Student: How does a binder cover a surface where greasy side chains lie among charged ones, given that burying a charge costs it its water? That is the problem at this site on a DUF1330 domain-containing protein from Alphaproteobacteria.

The target is: MNVNLTQTEFTQWYGAGNDGNAPTVAQWSEVLARPADKPVTLINFFKLREKARYDDKQDEVSGEDAFGKYAAVSIPTMERVGGKFLFVGPYKGMFLGQDEDWDLVAIGSYPDLQALVALYADEGYREVFHHRTAACERQKVIVCGD

The starting minibinder, of 91 residues, is: SKRLRKEILEFLEKLEKKVLAAIKDPEELRRSREYFKQMYDIVRNPLSTRAWMMWLILVLAHHATSNAGLPVEAWLKAAEELLEIFRSNPN

Here is the predicted structure of the unmutated complex.
């Protein structure tokens, strides 16, 4: 019940993730099944749009500026839930492997699953998340940890 | 651009005065000065991209304001000012 309810609420808030801007139902299910007391690390890759896309109406704001609107709220929210940034920096290419194309990399550490859940459930975070969606041409978030 | 970087430096100088004035503990003062040094270094590095400067400055400026015990409203006001500088300097 708790897992299903949480997954249902997250998909209501963030959508089904079909466009790659939010976790899919399966991805939510997988992360929520992780051990509750183990740290979670998310490695985020962002490719920013030149112009943001908000509901396909107006693109005056750059992708960078839209991302800043998200970041201004998400940064203090992440700290409040106990999260930490292990790294924030520009993408500088592949040391090994096939070429990829990104702008920014952020590595966030959460002391446990509840901290990650608290971030995505936070009302203020939910209200600004669409700025991240509007800012990103594409994004990838990798789950690491125990 | 040169204008964007100049405006960011002016913003950081104003923010630094406010943050440092709020700190009494010598260790917190030393830590906050380090945050501002990092922000100045990023802005003065000609290889820093616009998106990188925006993100790192938001992270470090938040740490500095939080470390000084300033309320989140003060941070949000500072963040709005910084974002306006970026918006006013699109390239």
């Amino acid at each position: 019940m708790n897992v299903n309810l949480t997954q249902t609420e997250f998909t209501q808030w963030y959508g089904a993730g079909n466009d790659g801007n939010a976790p899919t139902v399966a991805q939510w299910s997988e992360v929520l099944a992780r051990p509750a007391d183990k740290p979670v690390t998310l490695i985020n890759f962002f490719k920013l749009r030149e112009k943001a896309r908000y509901d396909d109406k107006q693109d005056e704001v750059s992708g960078e500026d839209a991302f800043g609107k998200y970041a201004a709220v998400s940064i203090p929210t992440m700290e409040r839930v106990g999260g930490k940034f292990l790294f924030v920096g520009p993408y500088k290419g592949m040391f090994l492997g096939q070429d990829e194309d990104w702008d920014l990399v952020a590595i966030g550490s959460y002391p446990d699953l509840q901290a990650l859940v608290a971030l995505y459930a936070d009302e203020g975070y939910r209200e600004v998340f669409h700025h991240r969606t509007a800012a990103c041409e594409r994004q990838k978030v990798i789950v690491c940890g125990d | 651009s040169k204008r964007l970087r100049k405006e960011i430096l002016e913003f950081l100088e104003k923010l630094e005065k406010k943050v440092l004035a709020a700190i009494k503990d010598p260790e917190e003062l030393r830590r906050s000065r380090e945050y501002f040094k990092q922000m100045y270094d990023i802005v003065r590095n000609p290889l820093s991209t616009r998106a990188w400067m925006m993100w790192l400055i938001l992270v470090l400026a938040h740490h500095a304001t939080s470390n000084a015990g300033l309320p989140v409203e003060a941070w949000l006001k500072a963040a709005e000012e910084l974002l306006e500088i970026f918006r006013s300097n699109p390239n």

Tutor: It has to match the chemistry patch by patch, here across both helices and strands of the target, which it meets with its helices 3 and 4. None of these binders has been made or assayed, so the structures and binding effects are all predictions.

Student: Each design builds on the best so far, the incumbent. What do W52Y and W55F in binder helix 3 do?

Tutor: They give a large predicted gain and become the incumbent. Y52 lies on target V88, G89 and P90, as the tryptophan does. F55 keeps target F67, F85 and V88 and adds A71, I75 and L104. The smaller ring may fit better between the target's helix and strands, though the mutations come together and neither can take sole credit.

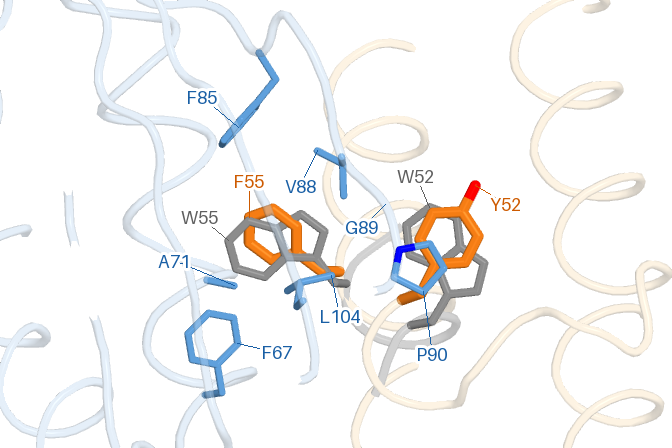
W55F and W52Y, with old side chains gray, new ones orange, and target residues including F67, V88 and P90 blue. Throughout, dashed lines are the polar contacts of just the one model drawn; some don't hold up in repeat predictions, and the text doesn't count them.

Student: And S66K, further along that helix?

Tutor: Computed binding goes down sharply. Serine's hydrogen bond to target E79 becomes a salt bridge with some packing. That sounds attractive, but an exposed ion pair may not repay the cost of immobilizing a long lysine.

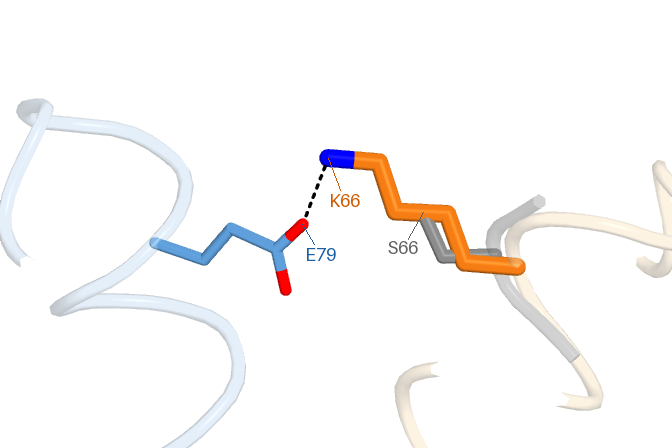
S66K beside target E79.

Student: What about Y52S with L83Q in helix 4?

Tutor: That design is far inferior by the score. Serine still meets target G89 and P90 but loses V88, while glutamine rests on target G68 as leucine does. Removing the ring's broad surface is a plausible cause, although L83Q may contribute.

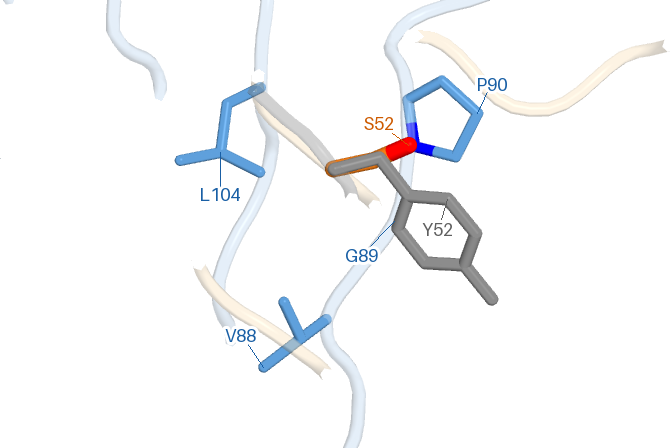
Y52S with target V88, G89, P90 and L104.

Student: How do M54H and V59F in helix 3 fare?

Tutor: They bring a large predicted loss. Histidine hydrogen-bonds to target E64 and touches D65, giving up methionine's contacts with F67 and G68. F59 adds target V88 to I75 and F85, but binder F55 loses target A71 and F85. Perhaps the added bulk unseats that neighboring ring.

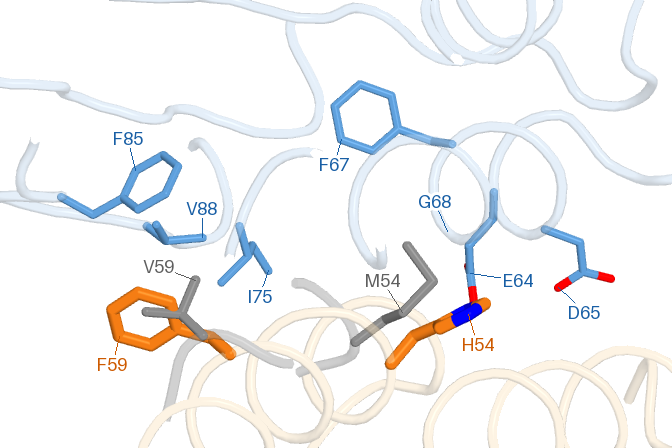
M54H and V59F among target E64, D65, F67, I75 and F85.

Student: What happens with H62S, in the same helix?

Tutor: Computed binding falls a long way. Histidine sits against target I75, P76 and E79 and hydrogen-bonds to E79, whereas serine hardly reaches them. A polar group alone seems insufficient without the size to span the gap.

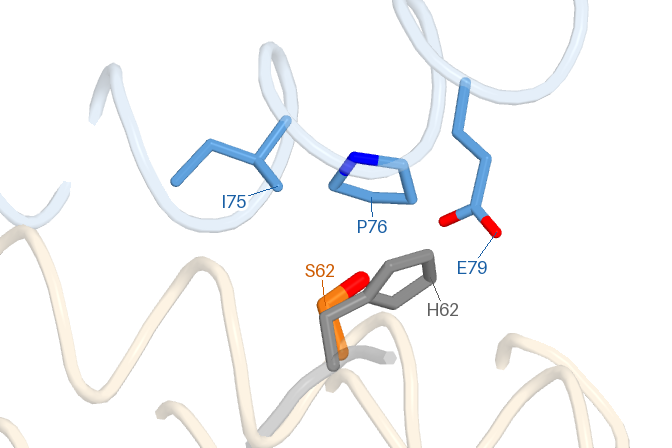
H62S facing target I75, P76 and E79.

Student: And the nearby pair H63Y and S66F?

Tutor: It is inferior by the score. Both original residues hydrogen-bond to target E79. Tyrosine bonds to the backbone of target F85 instead, phenylalanine merely leans on E79, and binder H62 loses its bond to E79 too. The carboxylate probably suffers from being covered without polar partners.

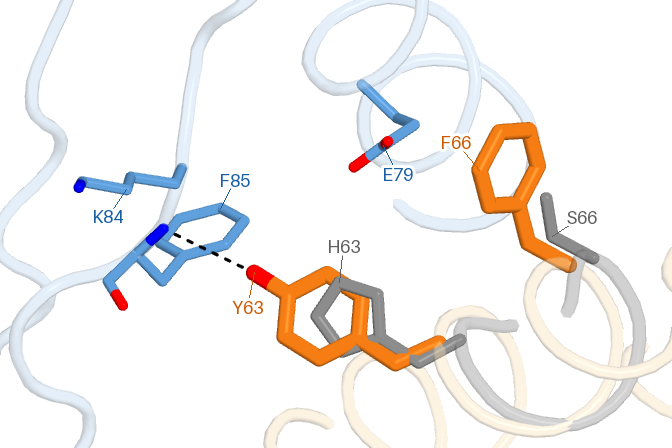
H63Y and S66F with target E79, K84 and F85.

Student: Suppose F55Y is combined with L83K?

Tutor: The predicted loss is large, and the binder has no reliable placement, so its new contacts are unknown. A hydroxyl may be unwelcome in the hydrophobic pocket around F55, or a charge where L83 meets target G68. This design cannot separate the two.

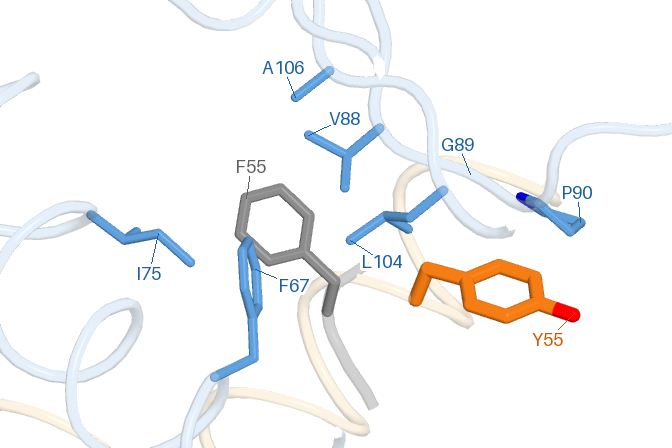
F55Y amid target F67, I75, V88 and L104.

Student: What does Y52I do by itself?

Tutor: It is far inferior by the score. Tyrosine covers target V88, G89 and P90, but with isoleucine the docking is uncertain. I infer that hydrophobicity is not enough: a flat ring can lie along glycine and proline in a way that a branched chain cannot.

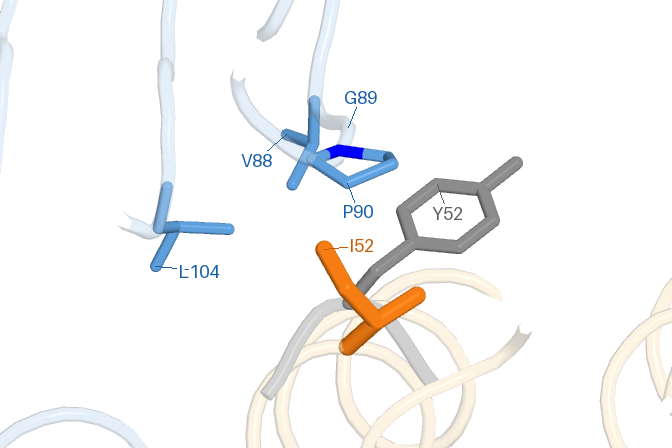
Y52I near target V88, G89, P90 and L104.

Student: And F55R?

Tutor: Computed binding drops steeply, with no trustworthy bound arrangement. Phenylalanine is surrounded by nonpolar target residues such as F67, V88 and L104, which would presumably offer a buried arginine nothing in exchange for its water.

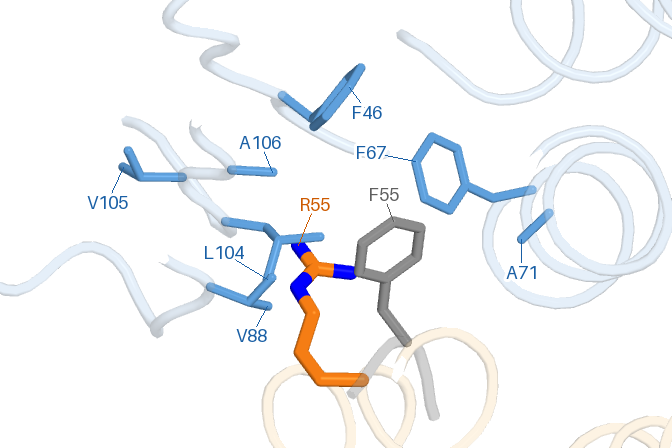
F55R laid onto the earlier design's pose, with target F67, A71, V88 and L104.

Student: How about L58K, also in helix 3?

Tutor: It gives a large predicted loss and leaves the complex unresolved. Leucine only grazes target G68, A71 and I75, yet a charge beside that nonpolar patch could be costly, or could disturb the binder's own packing. Light contact does not mean a position is free to change.

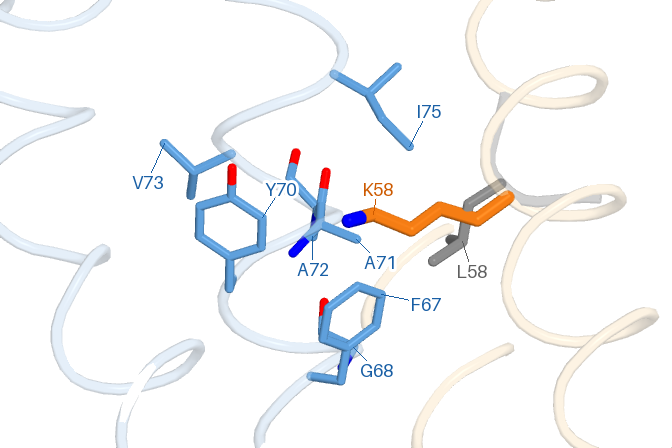
L58K laid onto the earlier design's pose, near target G68, A71 and I75.

Student: What comes of L56V in helix 3 with F86Y in helix 4?

Tutor: The design is about level by the score, so the incumbent stays. Valine preserves leucine's contact with target V88, and either ring at binder position 86 only brushes target E64. A few contacts appear elsewhere without evident benefit.

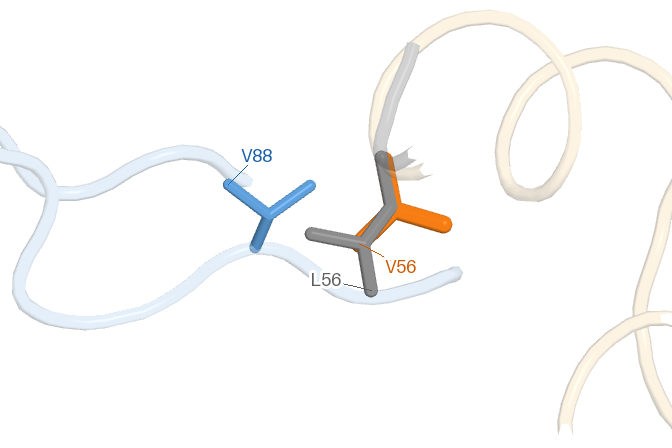
L56V against target V88.

Student: And A51L in helix 3?

Tutor: Computed binding goes up, and L51 joins Y52 and F55 in the incumbent. Alanine scarcely reaches target L48, E64 and L104, while leucine nestles against L48, F67 and L104. It appears to fill spare hydrophobic space next to binder F55.

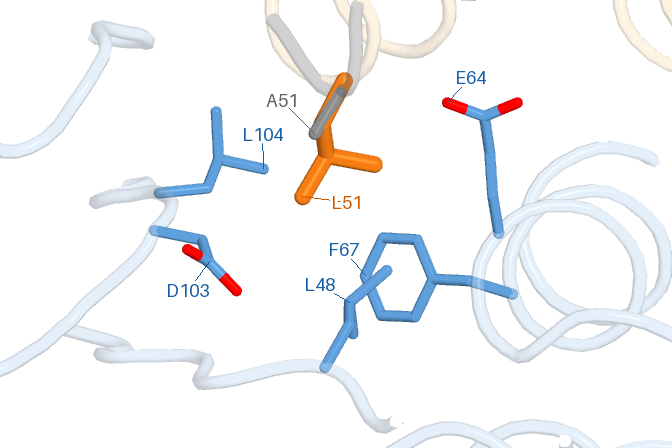
A51L with target L48, E64, F67 and L104.

Student: What about L47K, in a binder loop, together with Y52R?

Tutor: By the score, the pair is far inferior. Leucine's faint touch on target K92 gives way to no lasting contact. Arginine hydrogen-bonds to the backbone of target V88 and keeps P90, but sheds tyrosine's packing on V88, G89 and L104. That looks a poor trade, though placing a lysine near target K92 may also hurt.

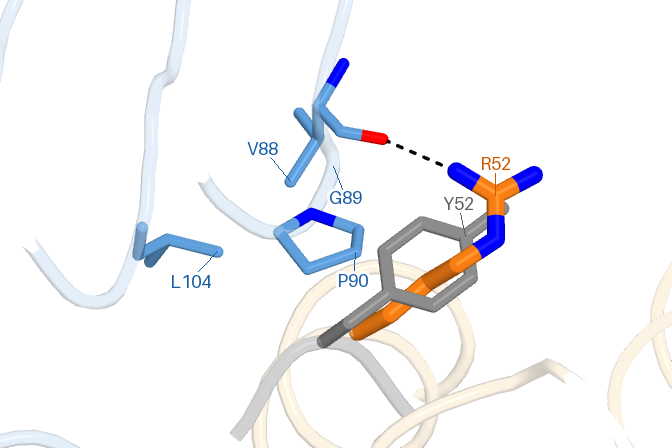
Y52R alongside target V88, G89, P90 and L104.

Student: How does W75Y in helix 4 compare?

Tutor: It is superior by the score and is carried forward. Tyrosine retains tryptophan's hydrogen bond to the backbone of target A72 and its contact with P76, and also packs against A72. Binder L58 now settles on target A71 and I75, suggesting that the smaller ring allows a closer local fit, although binder M54 and H62 give up some packing.

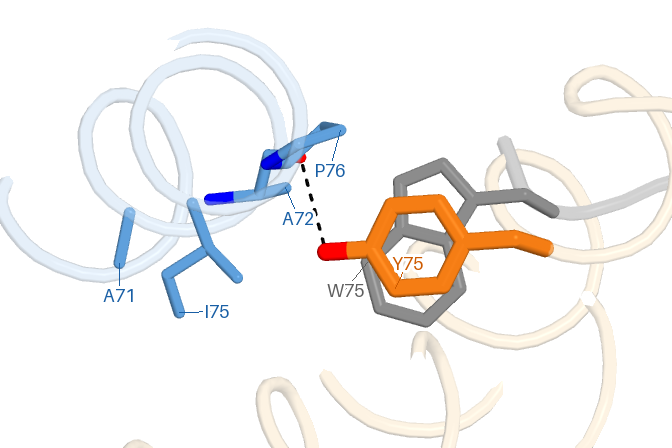
W75Y beside target A71, A72, I75 and P76.

Student: And R50H with M54R, in helix 3?

Tutor: Computed binding goes down a great deal. R50 forms a salt bridge with target E64, which histidine hardly reaches. R54 adds bridges to target E64 and D65 where methionine only packs against E64, but binder R87 loses its own bridge to D65. Relocating the charge may simply displace better-placed pairs.

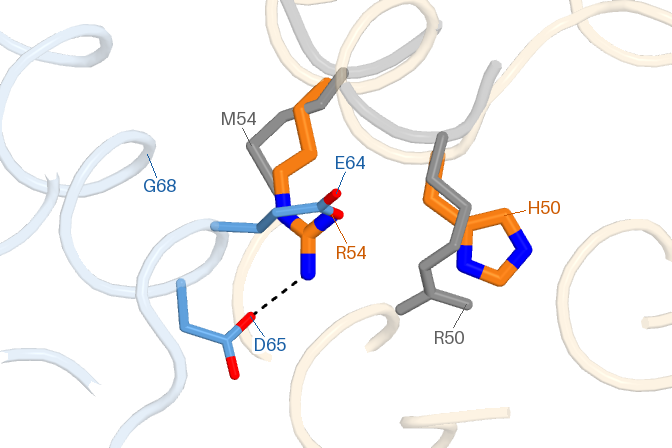
M54R and R50H with target E64, D65 and G68.

Student: What is the effect of L83E?

Tutor: A predicted loss. Glutamate rests on target G68 just as leucine does, so the direct contacts do not explain it. Possibly a carboxylate is harder to strip of water against glycine, which has no side chain to pair with it.

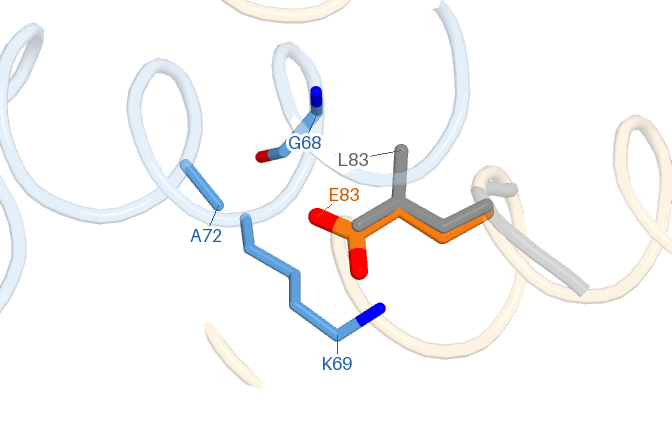
L83E near target G68, K69 and A72.

Student: And A22E in helix 1?

Tutor: Computed binding is essentially unchanged, and the mutation is not kept. Neither residue makes a persistent contact with the target, which fits a position away from the interface.

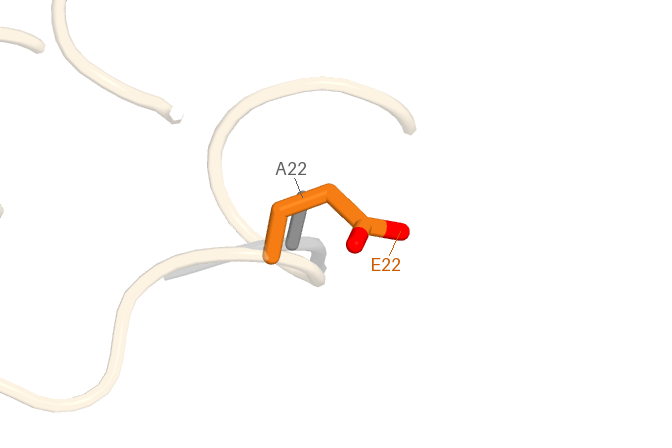
A22E, with no target residue close enough to draw.

Student: What do Y52L and H62S do together?

Tutor: They produce a large predicted loss, with no dependable pose. The design removes both the ring over target V88, G89, P90 and L104 and the histidine that bonds to target E79. H62S is already damaging alone in an earlier incumbent, so leucine's share is unclear.

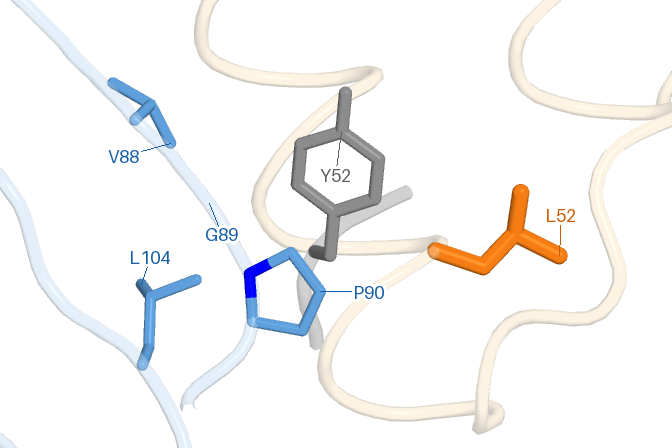
Y52L laid onto the earlier design's pose, with target V88, G89, P90 and L104.

Student: Which design is best overall?

Tutor: The one carrying A51L, W52Y, W55F and W75Y. It is far superior to the start by the score, and its interface is predicted with confidence.

Its sequence is: SKRLRKEILEFLEKLEKKVLAAIKDPEELRRSREYFKQMYDIVRNPLSTRLYMMFLILVLAHHATSNAGLPVEAYLKAAEELLEIFRSNPN

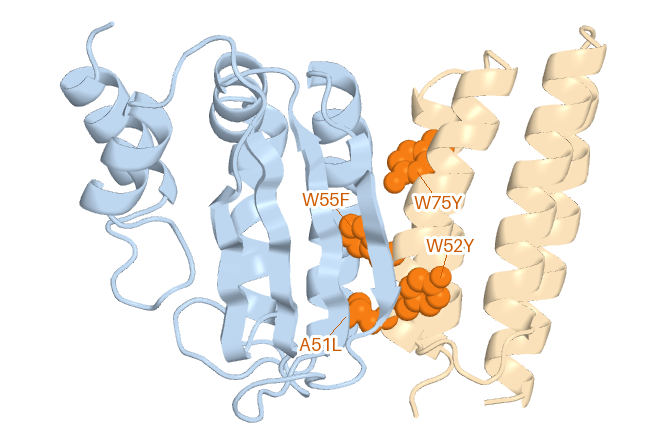
The whole final complex, with the target pale blue, the binder pale orange, and side chains that differ from the start as orange spheres.

Student: So what does this target want from a binder?

Tutor: The predictions favor a closely fitted nonpolar center on helix 3. That means phenylalanine at 55 among target F67, A71, I75, F85, V88 and L104, leucine at 51 reaching target L48, and a flat ring such as tyrosine at 52 over target G89 and P90. Aliphatic residues at binder 56, 58 and 59 support them. On helix 4, the favored residues are tyrosine at 75, bonding to the backbone of target A72, and leucine at 83 against target G68.

At the rim, they favor well-placed partners for the acids: binder R50 for target E64, binder R87 for target D65, and binder H62 and H63 for target E79. They disfavor positive charge at binder 55 or 58, glutamate at 83, lysine in place of serine at 66, losing the ring at 52, and shortening 62. A new salt bridge is no assurance of a predicted gain, especially when it replaces a pairing already there.